Designing an antibody Fv against a DUF1844 protein

The target is a DUF1844 domain-containing protein from Deltaproteobacteria.

Target sequence: MDQKSETNSINFETFVLSLATATFVALGEIENPVSKKKESNLEAAKQNIDILELLVQKTKSNLSEREDKLIQDVLYETRLRYVEKQKQ

Starting Fv, with VH and VL each numbered sequentially: VH: QVQLQQPGAELVRPGASVKLSCKASGYRFLFTSTNWFKQRPDQGLEWIGRIFVINLLTHYNQKFKDKAILTVDRSSSTAYMQLSSLTSEDSAVYYCTRPRRSPDSSNGGDYWGQGTSVTVSS VL: DVVMTQTPLSLPVSLGDQASISCRSSQTVLDSDGNNLLHWYLQKPGQSPKLLIYKASNRASGVPDRFSGSGSGTDFTLKISRVEAEDLGVYFCSQGFNDTMTFGGGTKLEIK

All structures and binding effects here are model predictions, and experiments might show something different.

What does VH I54T do? Ile54, in CDR-H2, rests against the target's helical residues Leu17, Ala20 and Phe24. Predicted affinity decreases. Threonine only grazes those residues and Thr21, the pose shifts, and VH Leu57 loses contact with target Glu31. A smaller, more polar side chain probably covers this hydrophobic patch less well.

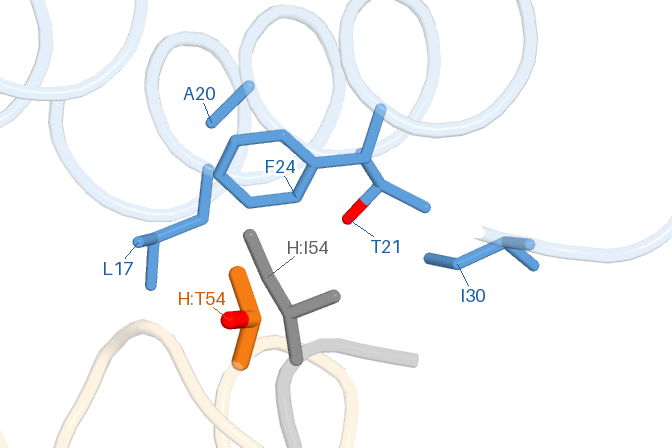
VH I54T near target Leu17, Ala20, Thr21 and Phe24, with the old side chain gray, the new one orange and target residues blue. Dashes in these pictures mark polar contacts in a single prediction; some don't hold up in repeat predictions, and the text doesn't count them.

How does VH F52Y + D104S fare? Phe52, in CDR-H2, lies against target Ile30, while Asp104, in CDR-H3, has no steady partner. The pair is predicted to stabilize the complex and becomes the parent. In a shifted pose, Tyr52 keeps the Ile30 contact and adds packing and a hydrogen bond with target Glu31, and Ser104 brushes target Glu29 and Lys38. The added hydroxyl and the loss of a negative charge near an acidic loop could both help, but neither is tested alone.

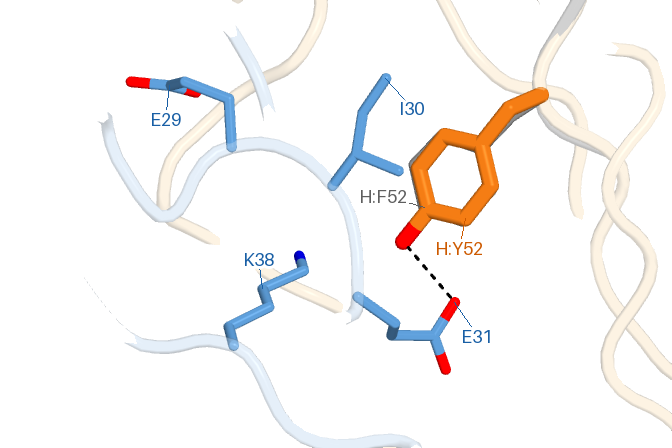
VH F52Y with target Glu29, Ile30, Glu31 and Lys38.

What about VH I54F + S102N? Ile54 still sits on target Leu17, Ala20 and Phe24, and Ser102, in CDR-H3, makes a backbone hydrogen bond to target Arg81. This candidate is expected to reduce affinity. Asn102 preserves that bond, but Phe54 trades Leu17 for Thr21 and the pose moves. VH Arg101 gains a salt bridge to target Glu29, while VH Leu30 loses Leu17 and VH Tyr52 loses Glu31. Together with the threonine result, this suggests that position 54 needs a particular shape, although S102N may share the blame.

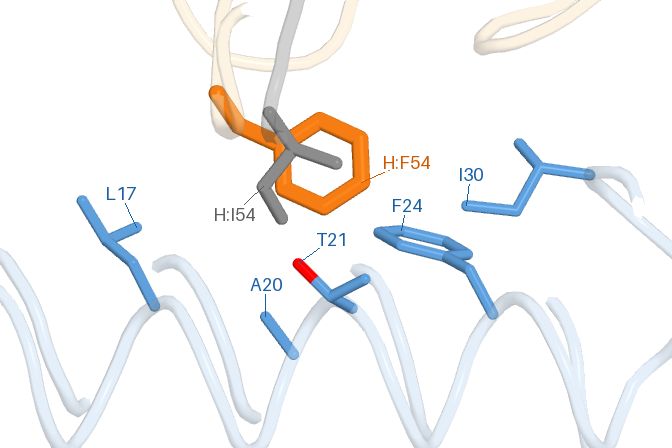
VH I54F with target Leu17, Ala20, Thr21, Phe24 and Ile30.

What happens with VH R50H? Arg50, in CDR-H2, forms a salt bridge with target Glu31. The substitution is predicted to be tolerated, with no clear gain, so the parent stays. The shorter histidine finds no steady partner, and VH Tyr52 also lets go of Glu31 as the pose shifts. The contacts do not explain why these losses cost so little.

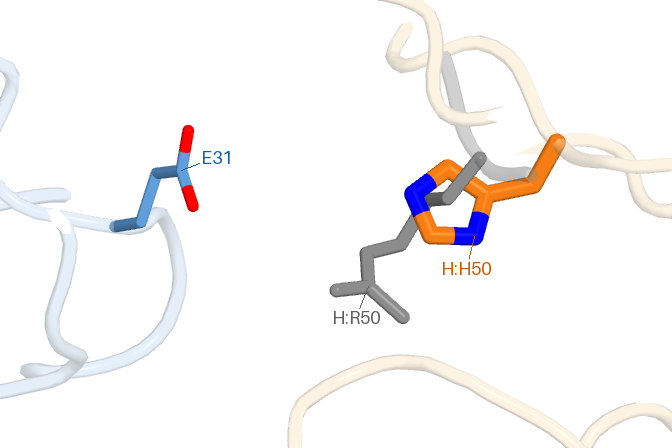
VH R50H with target Glu31.

Does VH L30F + F31L + N55D change the picture? In CDR-H1, Leu30 touches target Leu17, and Phe31 nestles among target Phe24, Asp73, Val74 and Glu77. Asn55, in CDR-H2, contacts target Thr21. Predicted affinity decreases sharply, and no reliable binding arrangement emerges. Losing the well-surrounded ring at 31 is a plausible cause, but extra bulk at 30 or a new charge at 55 could also matter.

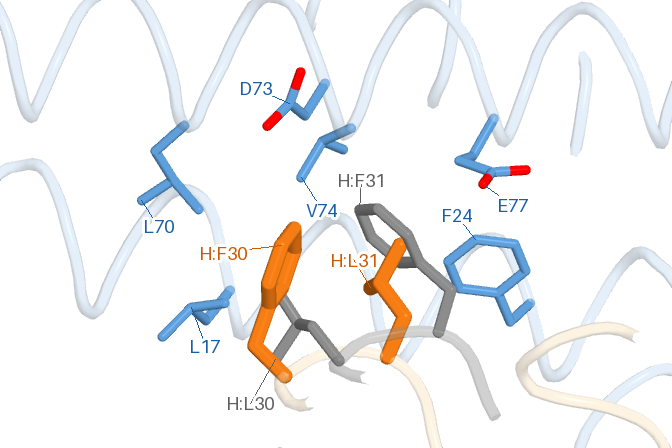
VH F31L and L30F with target Leu17, Phe24, Asp73, Val74 and Glu77.

How does the complex respond to VH R28Q + N55I? Arg28, in CDR-H1, forms a salt bridge with target Glu77, and Asn55 lies against target Thr21. The combination is predicted to destabilize the complex. Ile55 keeps the Thr21 contact, but Gln28 only skims target Asp73, and a new salt bridge between VL Asp33 and target Lys85 does not appear to compensate. Removing a positive charge beside an acidic helix is the likelier cost, though the substitutions are not separated.

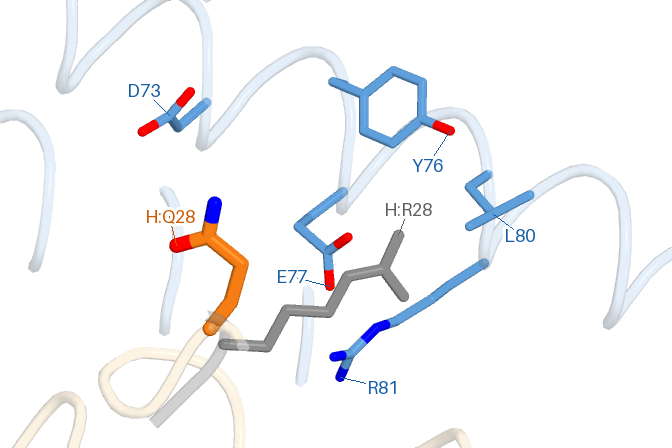
VH R28Q with target Asp73, Tyr76 and Glu77.

What follows from VH F31N + N107Q? Phe31 contacts target Phe24, Asp73, Val74 and Glu77, whereas Asn107, in CDR-H3, makes only glancing contact with target Lys38. The pair is predicted to be severely damaging, and the Fv cannot be placed with confidence. Both candidates that replace Phe31 have fared this way, which suggests that its ring is an anchor, although each carries other substitutions.

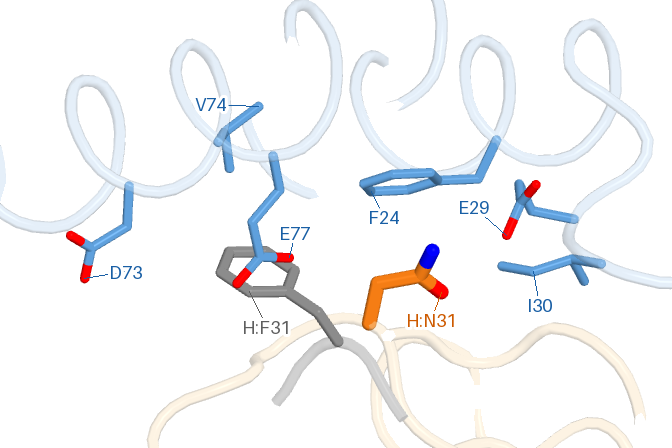
VH F31N with target Phe24, Asp73, Val74 and Glu77.

What is the effect of VH S105D? Ser105, in CDR-H3, lightly brushes target Glu29. Predicted affinity increases, and this candidate becomes the parent. Asp105 itself has no steady target contact, but the pose shifts and its neighbors engage. VH Ser102 hydrogen-bonds to target Glu29, VH Pro103 meets target Ile30, and VH Ser104 forms a backbone-to-backbone hydrogen bond with Glu29. Meanwhile, VH Ile54 loses target Leu17 and Phe24, and VH His59 loses a hydrogen bond to target Glu31. The benefit seems indirect, perhaps arising from how CDR-H3 sits against the target loop.

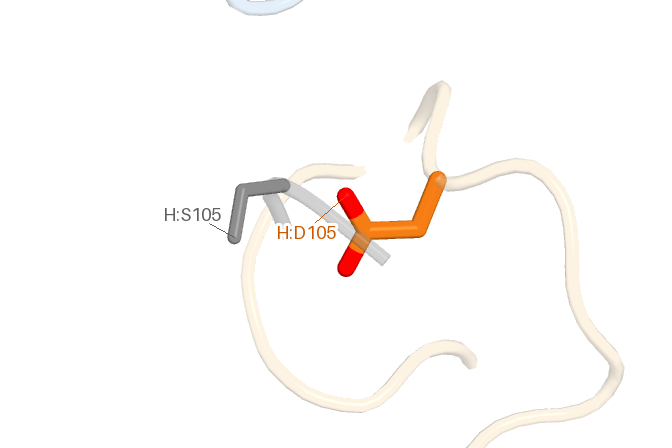
VH S105D, with the old binder laid onto the new pose and no target residue close enough to draw.

And VH P103I? Pro103 now lies against target Phe24, Glu29 and Ile30. The substitution is expected to reduce affinity. Isoleucine keeps Phe24 and Ile30, and VH Ile54 regains Phe24, but the backbone-to-backbone bond between VH Ser104 and target Glu29 disappears. Proline's ring restricts the backbone, so it may hold CDR-H3 in the shape that bond requires.

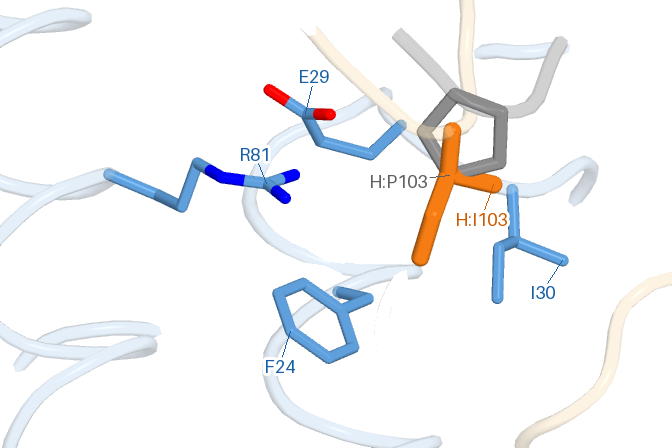
VH P103I with target Phe24, Glu29, Ile30 and Arg81.

What does VL F97A + D99S bring? Both residues are in CDR-L3, where Phe97 has no steady target contact and Asp99 sits near the like-charged target Glu31. The pair is predicted to be advantageous and is carried forward. Ala97 makes no lasting contact either, while Ser99 hydrogen-bonds to Glu31. Exchanging repulsion for a hydrogen bond is the natural reading, though F97A may contribute indirectly.

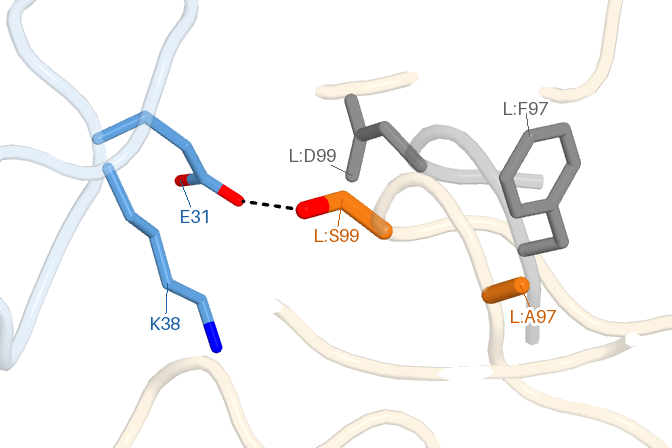
VL D99S and F97A with target Glu31 and Lys38.

How about VL D33N? Asp33, in CDR-L1, has no steady contact with the target in this parent. Predicted affinity is essentially unchanged, and the parent is kept. Asparagine also finds no partner, so the charge here probably matters little.

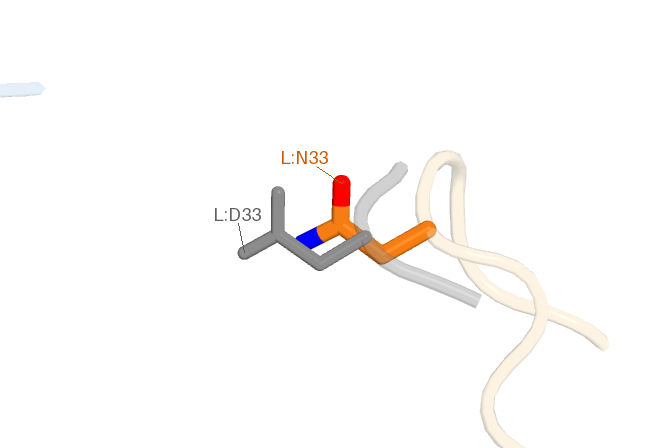
VL D33N, with no target residue close enough to draw.

Where does VH R101N + P103I lead? Arg101, in CDR-H3, currently forms a salt bridge with target Glu84, and Pro103 contacts target Phe24, Glu29 and Ile30. This candidate is predicted to destabilize the complex. Asn101 gives up the salt bridge and only grazes target Arg81. Ile103 retains the proline's partners and adds a backbone hydrogen bond to Glu29, but VH Ser102 and Ser104 both lose bonds to that residue's backbone. The Ser104 loss echoes P103I alone, again pointing to the proline's role in loop shape.

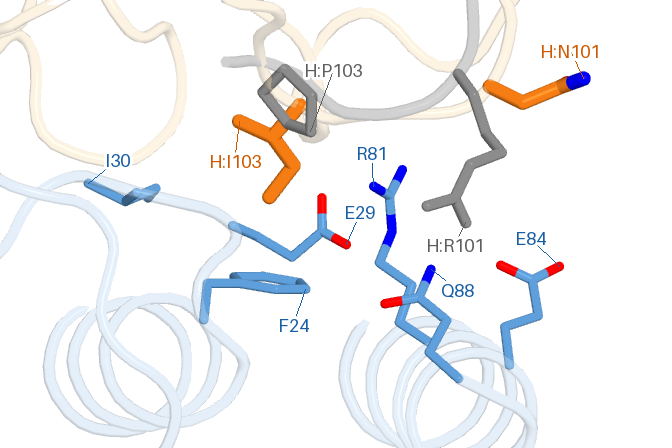
VH P103I and R101N with target Phe24, Glu29, Ile30, Arg81 and Glu84.

What does VH L57V + R101N + D110G do? Leu57, in CDR-H2, just reaches target Pro33, Arg101 pairs with target Glu84, and Asp110, in CDR-H3, has no steady target contact. The combination is expected to enhance affinity and becomes the parent. Val57 and Gly110 have no regular partners, Asn101 grazes target Arg81, and VH Ser102 loses its bond to the backbone of target Glu29. These contacts do not account for the gain, and no single substitution can be credited. The Arg101 salt bridge does appear dispensable in this setting.

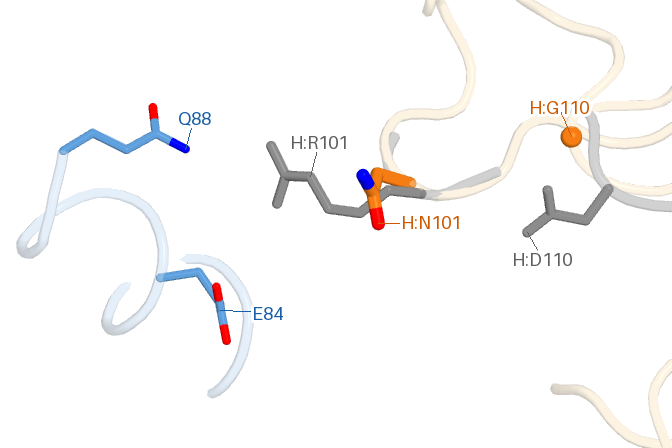
VH R101N and D110G with target Glu84 and Gln88.

How does VH Y52L + S102R compare? Tyr52 lies against target Ile30 and Glu31 and hydrogen-bonds to the latter, while Ser102 touches and hydrogen-bonds to target Glu29. Predicted affinity decreases. Leu52 keeps only Ile30. Arg102 bonds to the backbone of target Gly28 but brings its positive charge near target Lys38 and Lys85. VH Ser104 trades a hydrogen bond to the Glu29 backbone for one to Glu31, and VH Arg28 loses its salt bridge with target Glu77. The missing tyrosine and the charge repulsion could each be responsible.

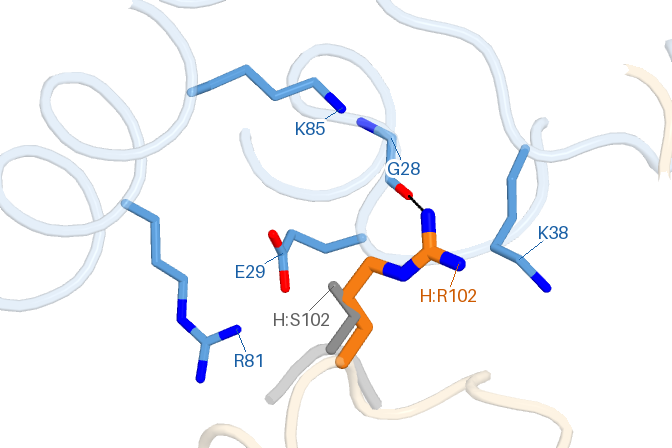
VH S102R with target Gly28, Glu29, Lys38 and Lys85.

What comes of VH N55P + S104K? Asn55 contacts target Thr21, and Ser104 hydrogen-bonds to the backbone of target Glu29 while resting against target Lys38. The pair is predicted to be highly damaging, leaving no trustworthy model of the complex, and is not kept. Proline could distort CDR-H2, and lysine could crowd or repel Lys38, but the two effects cannot be told apart.

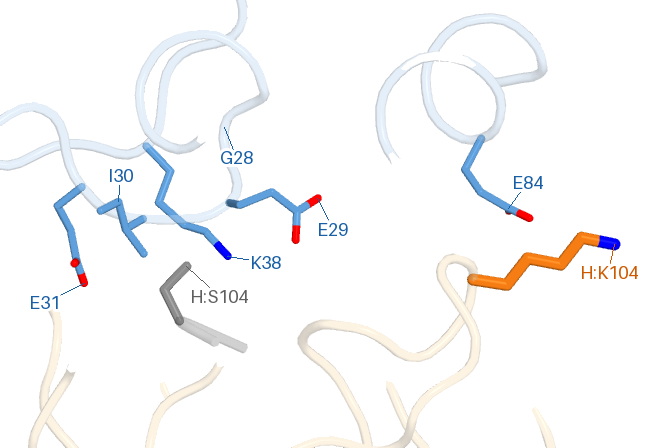
VH S104K, laid onto the parent's pose, with target Glu29, Glu31 and Lys38.

The best design carries VH F52Y + L57V + R101N + D104S + S105D + D110G and VL F97A + D99S. Its interface is modelled with confidence, and its predicted affinity is far higher than that of the starting Fv.

Its sequence is: VH: QVQLQQPGAELVRPGASVKLSCKASGYRFLFTSTNWFKQRPDQGLEWIGRIYVINLVTHYNQKFKDKAILTVDRSSSTAYMQLSSLTSEDSAVYYCTRPRNSPSDSNGGGYWGQGTSVTVSS VL: DVVMTQTPLSLPVSLGDQASISCRSSQTVLDSDGNNLLHWYLQKPGQSPKLLIYKASNRASGVPDRFSGSGSGTDFTLKISRVEAEDLGVYFCSQGANSTMTFGGGTKLEIK

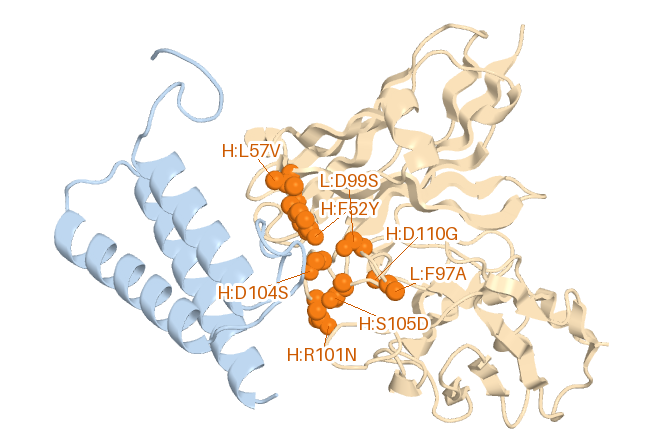
The whole final complex, with the target pale blue, the binder pale orange and side chains that differ from the start shown as orange spheres.

So what does this target want from a binder? On its helices, the predictions favor an aromatic ring at VH 31 among target Phe24, Val74 and Glu77, and a positive charge at VH 28 for target Asp73 and Glu77, though both are inferred from combined substitutions. They also favor isoleucine at VH 54 against target Ala20 and Phe24. VH Leu30 and Asn55 complete this patch at target Leu17 and Thr21.

Along the target loop from Glu29 to Glu31, the predictions favor hydrogen-bond donors and a well-shaped CDR-H3: tyrosine at VH 52, small serines at VH 102 and 104, proline between them, and aspartate at VH 105 in an apparently indirect role. A neutral side chain at VL 99 seems preferable near target Glu31, and the salt bridge from VH Arg50 looks optional.

The predictions argue against replacing VH Phe31 or Pro103, and against threonine or, less certainly, phenylalanine at VH 54. More tentatively, they discourage long, positively charged side chains at VH 102 or 104 beside target Lys38, and proline or aspartate at VH 55.